# Fitting a nanobody to a PepSY-like domain

The surface this nanobody covers is rich in aromatic side chains, spread over a helix, some strands and their neighboring loops, with polar and acidic groups among them. It belongs to a putative beta-lactamase-inhibitor-like PepSY-like domain-containing protein from Flavobacterium.

Target sequence: MKNLTLLFTLLTINLVIGQVQKQHVVEVPIEVSNAFEQAYPHKNVVWSSDFEGHNNQQLTYIAKFKVENREVAVHYDQAGHFELIEEALSLSGLKAAITKYIAKNYGTFKSTEAVKIIDSQNKTTYEVGITDNTYFFDLQFDDTGYFLQLIDKN

Starting nanobody: EVQLVESGGGLVQPGGSLRLSCAASGSIFNVLLMAWYRQAPGKGRELVAGIFRKGRINYADSVKGRFTISRDNAKNTLYLQMNSLRPEDTAVYYCAFLPPPTPTNTGGQYWGQGTLVTVSS

Here is the predicted structure of the unmutated complex.
């Protein structure tokens, strides 16, 4: 199972003065940067990398940028193959099936963010971050708004 | 079908103590969160205390130092020891279990019917 989580946390960089510039720079393979530039020319992109996949052994490159004031994150493997795109989604843009499911089954929790995810096989899913200010979960839904799984973020 | 049964509520004077129990009357395995919520008249349900998997415990600020949550893992039973009770603790107390979803489980919180706690002189 891929570790698909809301990319809410990439703004946290543990910086130590004097070391920070070396750790901020992600060296992106030319195949990855070329794939991104071909698909999304002239974007102000911030790169990161992470280990994903089985036993966190797959190195993934993540391009973050904005489209019409919405955050977008595109994931590539080391060879520049597209893996998925995450698009920030307003809570008011969630399908009614999703909001009804959350209200029914997680009634003491509030939704805080949502993303639309499209993978390399053109399959759409949605993730909604929920919290009661103490406990945090992501809920995943298929393209019709049917619940798929809960992701523990605690 | 899983049902949660609360017990131990009642009428108590300010400064008194009560112990609430919540037992599952069905099959719940691998519970992520066992929690007590309460609802005073005209208000929403609020978290009182929770035990997250592996034993991490959280309390609402209003009950820290007065209430103690505990569980018996073998029995899937949750307890709330309430000491130094105050009139503002008056509410219906609910237990809630959050199991992880499985292929045959719809997911979501399971709720008891509630037990009334009244703190009044």
């Amino acid at each position: 199972m891929k570790n698909l989580t809301l990319l809410f946390t990439l703004l946290t960089i543990n910086l130590v003065i004097g070391q920070v510039q070396k750790q901020h720079v992600v060296e992106v393979p030319i195949e990855v940067s070329n794939a991104f530039e071909q698909a999304y020319p002239h974007k102000n992109v911030v790169w990161s990398s992470d280990f994903e996949g089985h036993n966190n052994q797959q190195l993934t490159y993540i391009a973050k940028f904005k489209v019409e004031n919405r955050e977008v994150a595109v994931h590539y493997d080391q060879a520049g193959h597209f893996e998925l795109i995450e698009e920030a989604l307003s809570l008011s843009g969630l399908k009614a099936a999703i909001t009804k499911y959350i209200a029914k089954n997680y009634g003491t929790f509030k939704s805080t963010e949502a993303v639309k995810i499209i993978d390399s096989q053109n399959k759409t899913t949605y993730e909604v971050g929920i919290t009661d200010n103490t406990y945090f979960f992501d809920l995943q839904f298929d393209d019709t708004g049917y619940f798929l799984q809960l992701i523990d973020k605690n | 079908e899983v049902q949660l049964v609360e017990s131990g509520g009642g009428l108590v004077q300010p400064g008194g103590s009560l112990r609430l129990s919540c037992a599952a009357s069905g099959s719940i395995f691998n519970v992520l969160l066992m929690a007590w919520y309460r609802q005073a008249p005209g208000k929403g349900r609020e978290l009182v205390a929770g035990i997250f998997r592996k034993g991490r415990i959280n309390y609402a600020d209003s009950v820290k130092g007065r209430f103690t949550i505990s569980r018996d893992n073998a029995k899937n039973t949750l307890y709330l020891q309430m000491n130094s009770l105050r009139p503002e603790d008056t509410a219906v107390y609910y237990c809630a279990f959050l199991p992880p979803p499985t292929p045959t489980n719809t997911g979501g919180q399971y709720w008891g019917q509630g037990t009334l706690v009244t703190v009044s002189s």

All structures and effects here are computed predictions of the interface, not measurements. Residues are numbered sequentially along each chain, without an antibody numbering scheme. CDR1, CDR2 and CDR3 are the nanobody's binding loops. Each mutant is compared with the parent sequence, the best design up to that point.

## 1. G50R

Problem: The binder's G50, in CDR2, hydrogen-bonds through its backbone to target Y135. What happens when G50R adds a long, charged side chain?

Solution: Predicted affinity falls, and the mutant cannot be placed reliably on the target. Glycine probably leaves room for the tyrosine that arginine takes away.

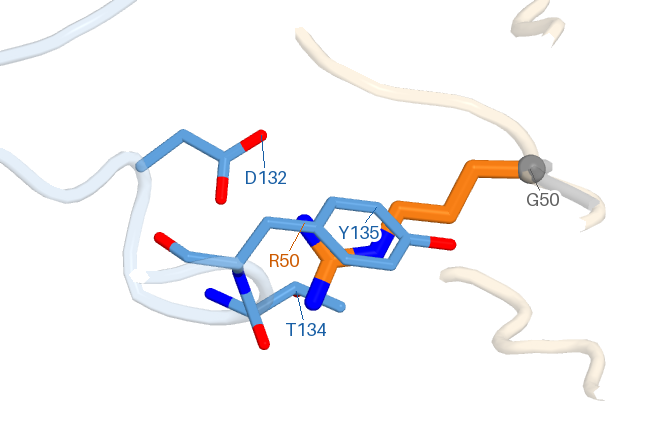
G50R overlaid on the parent pose near target D132, T134 and Y135, with the old side chain gray, the new one orange and target residues blue. Here and below, any dashes link polar atoms that lie close in one sampled model; some don't hold up in repeat predictions, and the text doesn't count them.

## 2. I51T

Problem: Next door, the binder's I51 only grazes target Y135. How does the smaller, more polar I51T fare?

Solution: Predicted affinity is essentially unchanged, so I51 stays. Threonine grazes Y135 too, suggesting that this side chain contributes little to the interface.

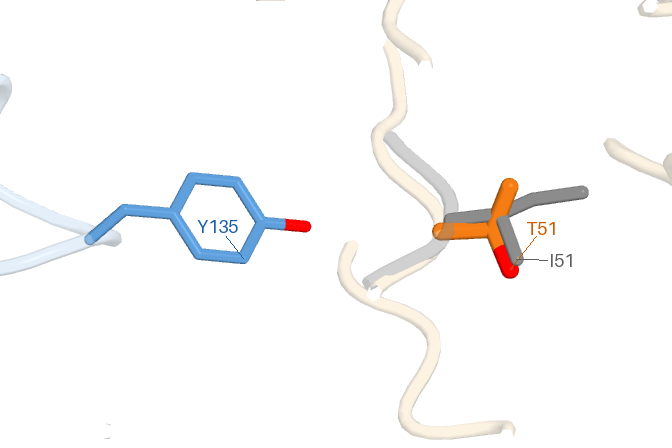
I51T beside target Y135.

## 3. G108H

Problem: In CDR3, the binder's G108 lightly brushes target N105 and Y106. What does G108H do by putting a ring there?

Solution: The mutant comes out behind in the prediction, with an uncertain binding position. Histidine may crowd the target, or the loop may need a backbone shape that glycine adopts more easily.

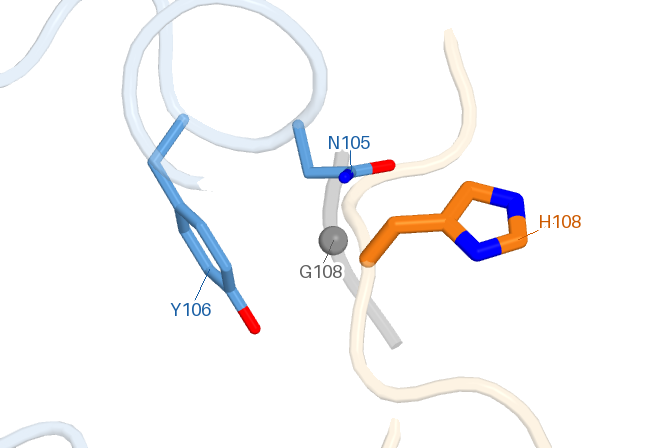
G108H near target N105 and Y106.

## 4. L33W

Problem: The binder's L33, in CDR1, rests against target Y135. How does the tyrosine take to the larger, aromatic L33W?

Solution: The mutation is predicted to diminish binding, and no trustworthy arrangement emerges. Aromatic rings can stack well, but tryptophan probably fits this space less well than leucine.

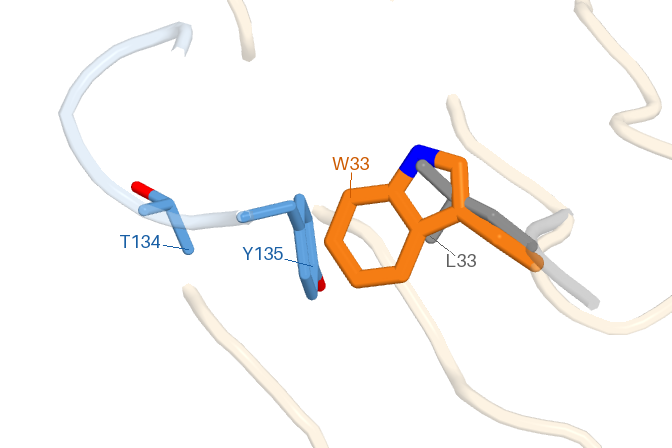
L33W overlaid on the parent pose, with target T134 and Y135.

## 5. R56I

Problem: The binder's R56, in CDR2, lies against target N154. What follows when R56I trades its charge for a branched hydrocarbon?

Solution: Predicted affinity is lower, and the placement of the binder becomes doubtful. This polar edge of the site may prefer a flexible, charged neighbor.

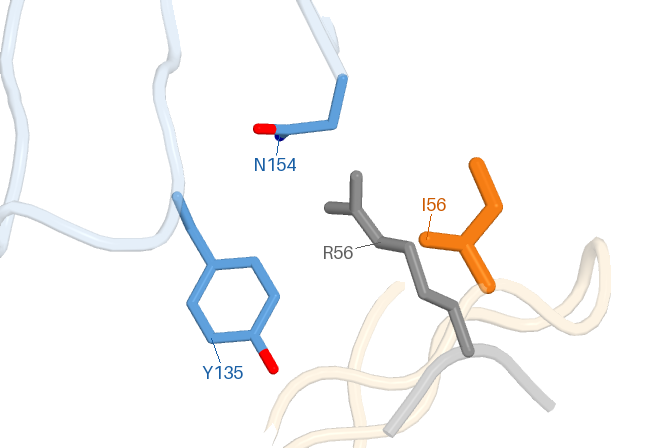
R56I with target Y135 and N154.

## 6. G108L

Problem: The binder's G108 makes only faint contact with target N105 and Y106. How does the nonpolar G108L compare?

Solution: Predicted affinity falls, without a dependable model of the complex. Histidine and leucine differ chemically yet fare alike, which points to limited space or a need for glycine's flexibility.

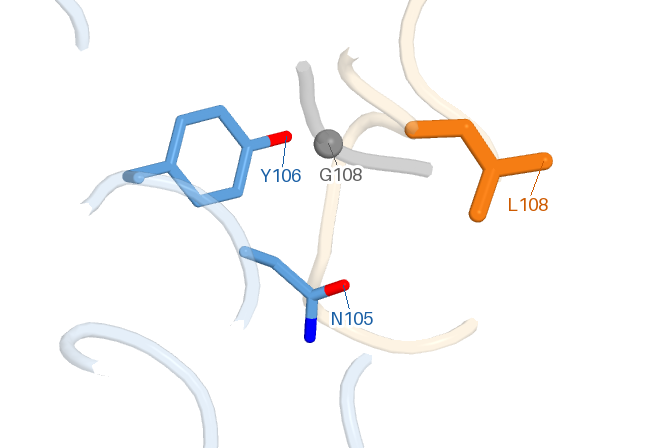
G108L overlaid on the parent pose beside target N105 and Y106.

## 7. P100R

Problem: The binder's P100, in CDR3, has no consistent contact with the target. What comes of P100R, which swaps a rigid ring for a long, positive side chain?

Solution: This mutant comes out ahead in the prediction and becomes the parent sequence. R100 just reaches target D152, while the binder's F52 loses contact with target F137 and D152. Attraction to the aspartate may help, as may a looser loop, but so faint a contact cannot settle the cause.

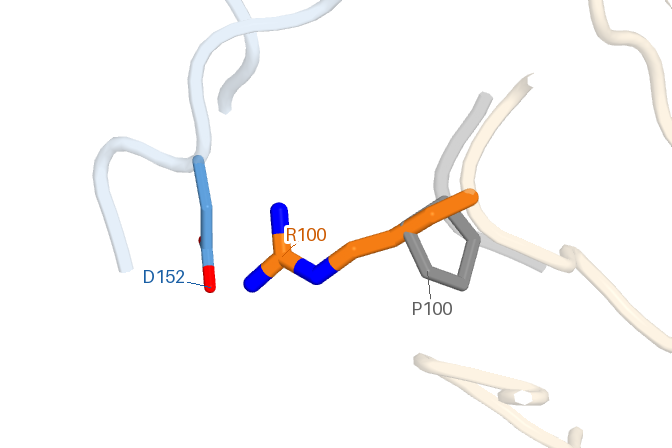
P100R near target D152.

## 8. G50L

Problem: The binder's G50 still offers target Y135 a backbone hydrogen bond. What is the effect of an uncharged side chain, as in G50L?

Solution: Predicted affinity falls sharply, and the model finds no convincing fit. Since leucine carries no charge, bulk looks like the problem it shares with arginine.

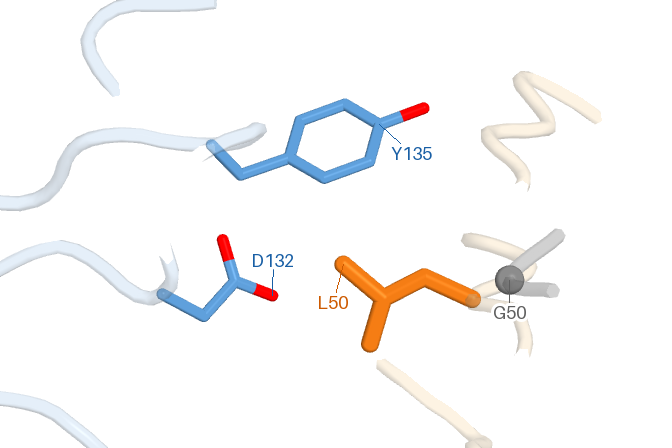
G50L with target D132 and Y135.

## 9. G50Y

Problem: G50Y puts an aromatic ring on the binder where glycine's backbone meets target Y135. How do the two tyrosines get along?

Solution: The mutant comes out far behind in the prediction, its position unresolved. Charged, aliphatic and aromatic replacements have now all lost ground, most likely for lack of room.

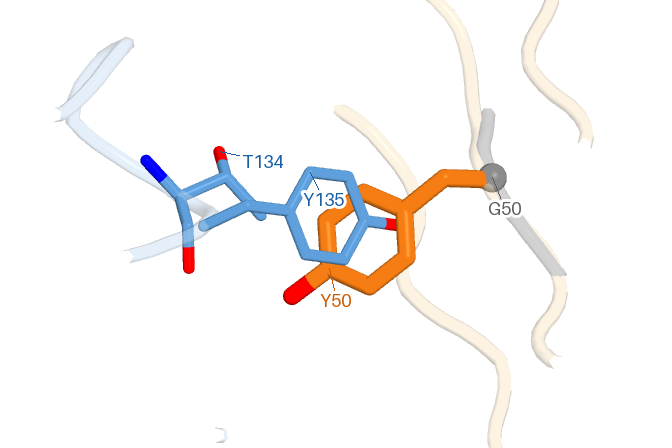
G50Y overlaid on the parent pose, with target T134 and Y135.

## 10. F29D

Problem: The binder's F29, in CDR1, makes no lasting target contact. What does it mean to replace this oily ring with a small acid, F29D?

Solution: Predicted affinity rises greatly, and F29D joins P100R in the parent sequence. D29 has no steady contact either. Elsewhere, the binder's F52 regains target F137 and D152, its R53 forms a salt bridge with D152, and its G50 loses the bond to Y135. The benefit seems indirect, perhaps through a shift in the loops, and the contacts do not explain its size.

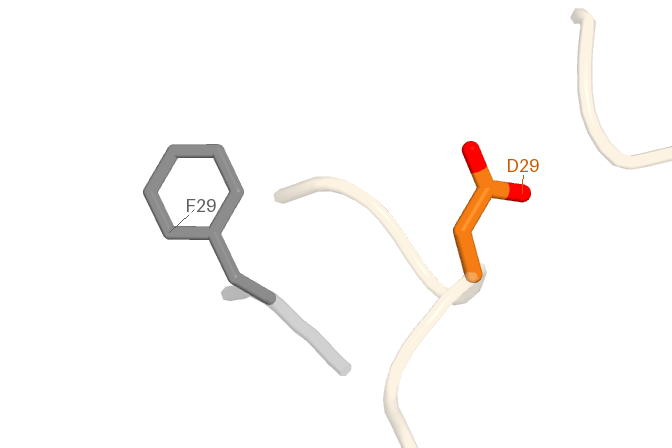
F29D, with the old binder overlaid on the new pose and no target residue near enough to draw.

## 11. Q109L

Problem: The binder's Q109, in CDR3, bonds backbone to backbone with target N105, leans on Y106 and F109, and hydrogen-bonds to T108 and the backbone of G107. How does the nonpolar Q109L behave among them?

Solution: The change is predicted to diminish binding. Leucine keeps the N105 bond and F109 contact but loses the rest. It has no amide to bond with the target's loop, which likely accounts for the drop.

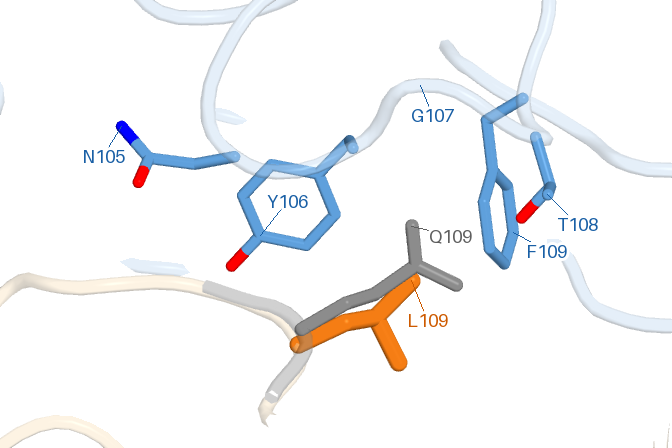
Q109L among target N105, Y106, G107, T108 and F109.

## 12. F52L

Problem: The binder's F52, in CDR2, touches target Y135, F137, D152 and N154. What happens when F52L makes it smaller?

Solution: Predicted affinity is higher, so F52L is carried forward with F29D and P100R. Leucine retains only Y135 and N154. The binder's G50 recovers its bond to Y135, while its R53 loses the salt bridge to D152. A smaller side chain may let CDR2 settle more comfortably around the tyrosine, even with fewer contacts.

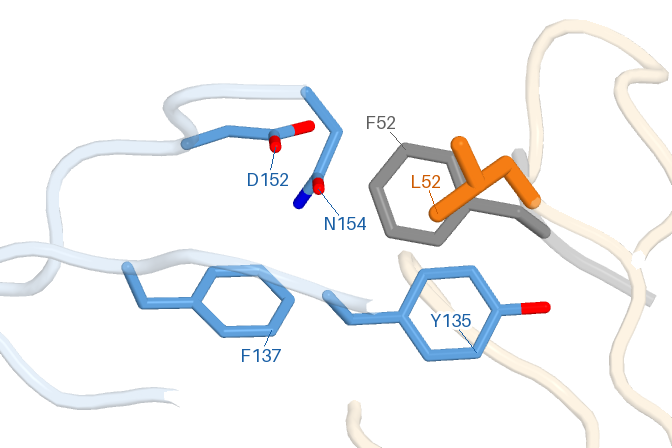
F52L with target Y135, F137, D152 and N154.

## 13. L33M

Problem: The binder's L33 sits against target Y135. How does L33M, similar in size but unbranched, compare?

Solution: It comes out behind in the prediction. Methionine still touches Y135, so the contacts offer no clear explanation. Together with the tryptophan result, this suggests that leucine's compact, branched shape suits the spot.

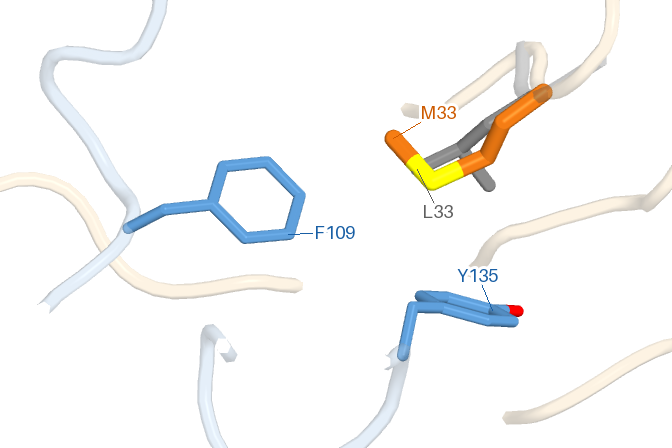
L33M near target F109 and Y135.

## 14. L98V

Problem: The binder's L98, in CDR3, nestles against target Y106 and F137. What does shortening it with L98V do?

Solution: Predicted affinity holds about level, and L98 stays. Valine keeps F137 but loses Y106. The binder's L32 and L33 now reach F137, and its G108 backbone bonds to Y106, while its T106 leaves target F147. These gains and losses may cancel out.

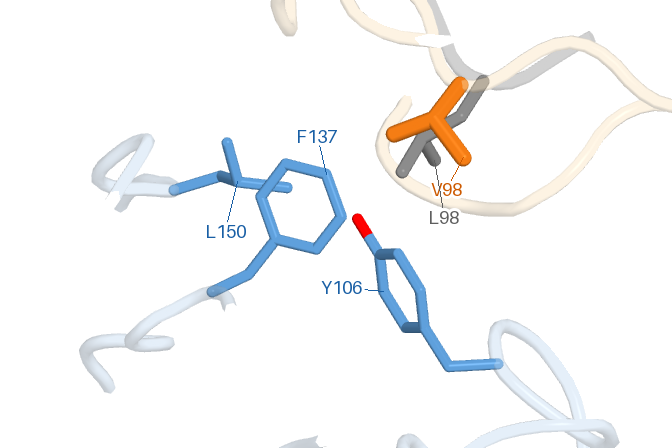
L98V with target Y106, F137 and L150.

## 15. P101S

Problem: The binder's P101, in CDR3, lies against target F147 and L150. How does the small, polar P101S fare there?

Solution: Predicted affinity falls. Serine keeps only F147, and the binder's T106 loses its own contact with that ring. New contacts from the binder's L32 to target F137 and L150, and from its G108 backbone to Y106, do not compensate. Proline probably supplies both a nonpolar surface and useful stiffness.

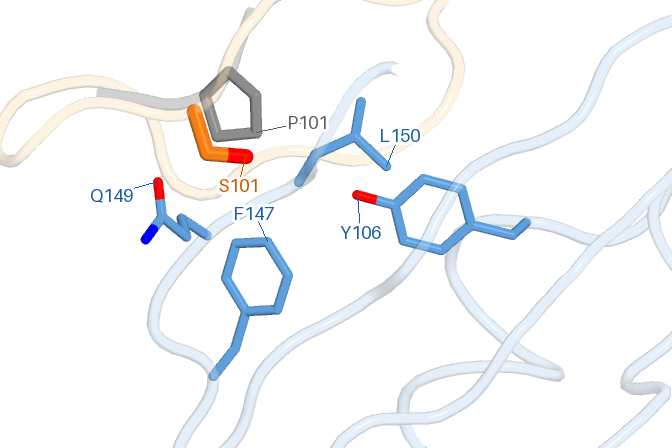
P101S near target Y106, F147, Q149 and L150.

## 16. R56K

Problem: In the current parent sequence, the binder's R56 hydrogen-bonds to the backbone of target T134. What changes with R56K, which is also positive?

Solution: The prediction shows little difference, and R56 is retained. Lysine makes no stable target contact, so the bond appears dispensable. Given the earlier isoleucine result, charge or polarity may matter more here than a particular partner.

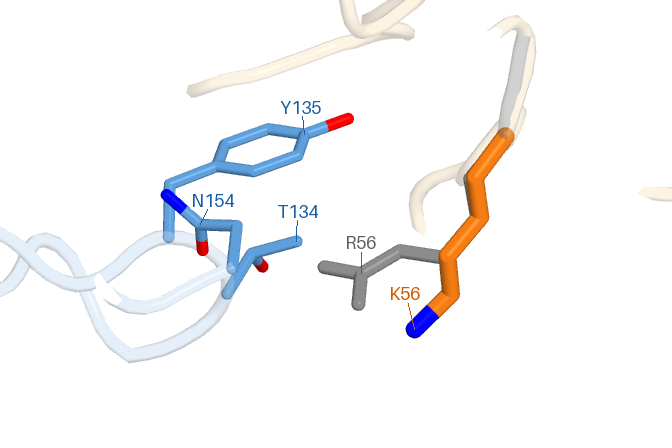
R56K with target T134, Y135 and N154.

## 17. L98Q

Problem: L98Q brings a polar amide to the spot where the binder's leucine meets target Y106 and F137. How do those rings respond?

Solution: The mutation is predicted to diminish binding severely. Glutamine keeps Y106 but loses F137, and the binder's G108 gains a backbone bond to target N105. Since valine is tolerated, the likely cost is placing a polar group in an oily patch.

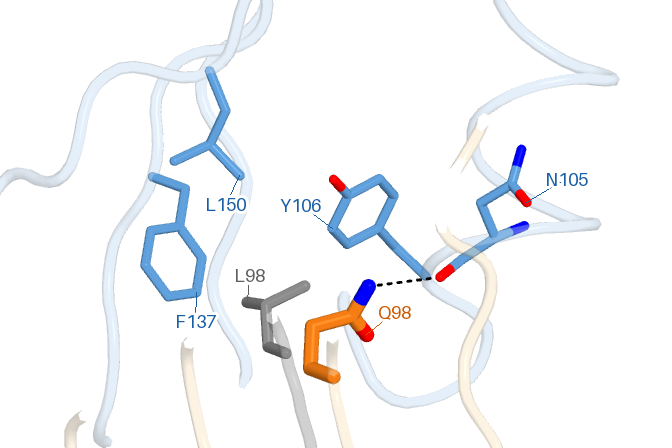
L98Q among target N105, Y106, F137 and L150.

## 18. T106I

Problem: The binder's T106, in CDR3, hydrogen-bonds through its backbone to target Y101 and touches F147. What does the more hydrophobic T106I bring?

Solution: Predicted affinity stays much the same, so T106 remains. Isoleucine preserves both contacts and adds target Y146, with no clear benefit. The backbone bond, which either residue can make, may be what counts.

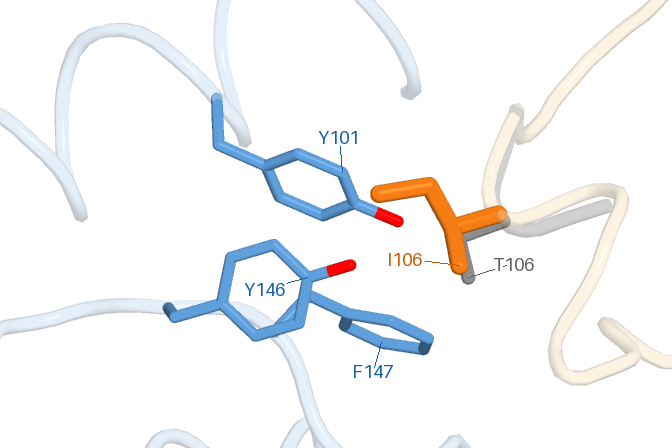
T106I with target Y101, Y146 and F147.

## The resulting design

The best design carries F29D, F52L and P100R. Its predicted affinity is far higher than that of the starting nanobody, and its interface is modelled with confidence.

Final nanobody: EVQLVESGGGLVQPGGSLRLSCAASGSIDNVLLMAWYRQAPGKGRELVAGILRKGRINYADSVKGRFTISRDNAKNTLYLQMNSLRPEDTAVYYCAFLPRPTPTNTGGQYWGQGTLVTVSS

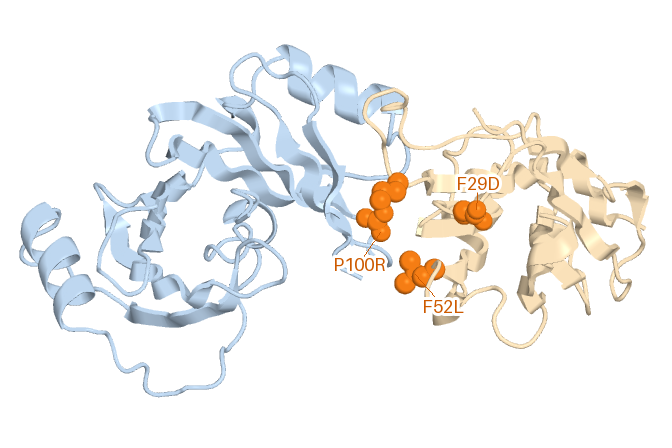
The final complex, with the target pale blue, the binder pale orange and the mutated side chains as orange spheres.

## What this target wants

Around target Y135, the predictions favor a close fit: glycine at binder position 50 and leucine at 33 and 52. The binder's L47 and N58 also contact that tyrosine and T134, though neither was varied. At the nearby binder position 56, either arginine or lysine serves.

The target's Y106, F137, F147 and L150 form a nonpolar surface, where the predictions favor leucine or valine at binder position 98 and proline at 101. Along the target's N105 to F109 stretch, they favor a hydrogen-bonding glutamine at binder position 109 with glycine at 108. The untested framework residues Y37 and W111 meet target T108 there. Binder positions 51 and 106 tolerate the swaps tried, while aspartate at 29 and arginine at 100 are favored despite little or no direct contact.

The predictions argue against bulk at binder positions 50 and 108, tryptophan or methionine at 33, polar replacements at 98 and 101, and purely hydrophobic ones at 56 and 109.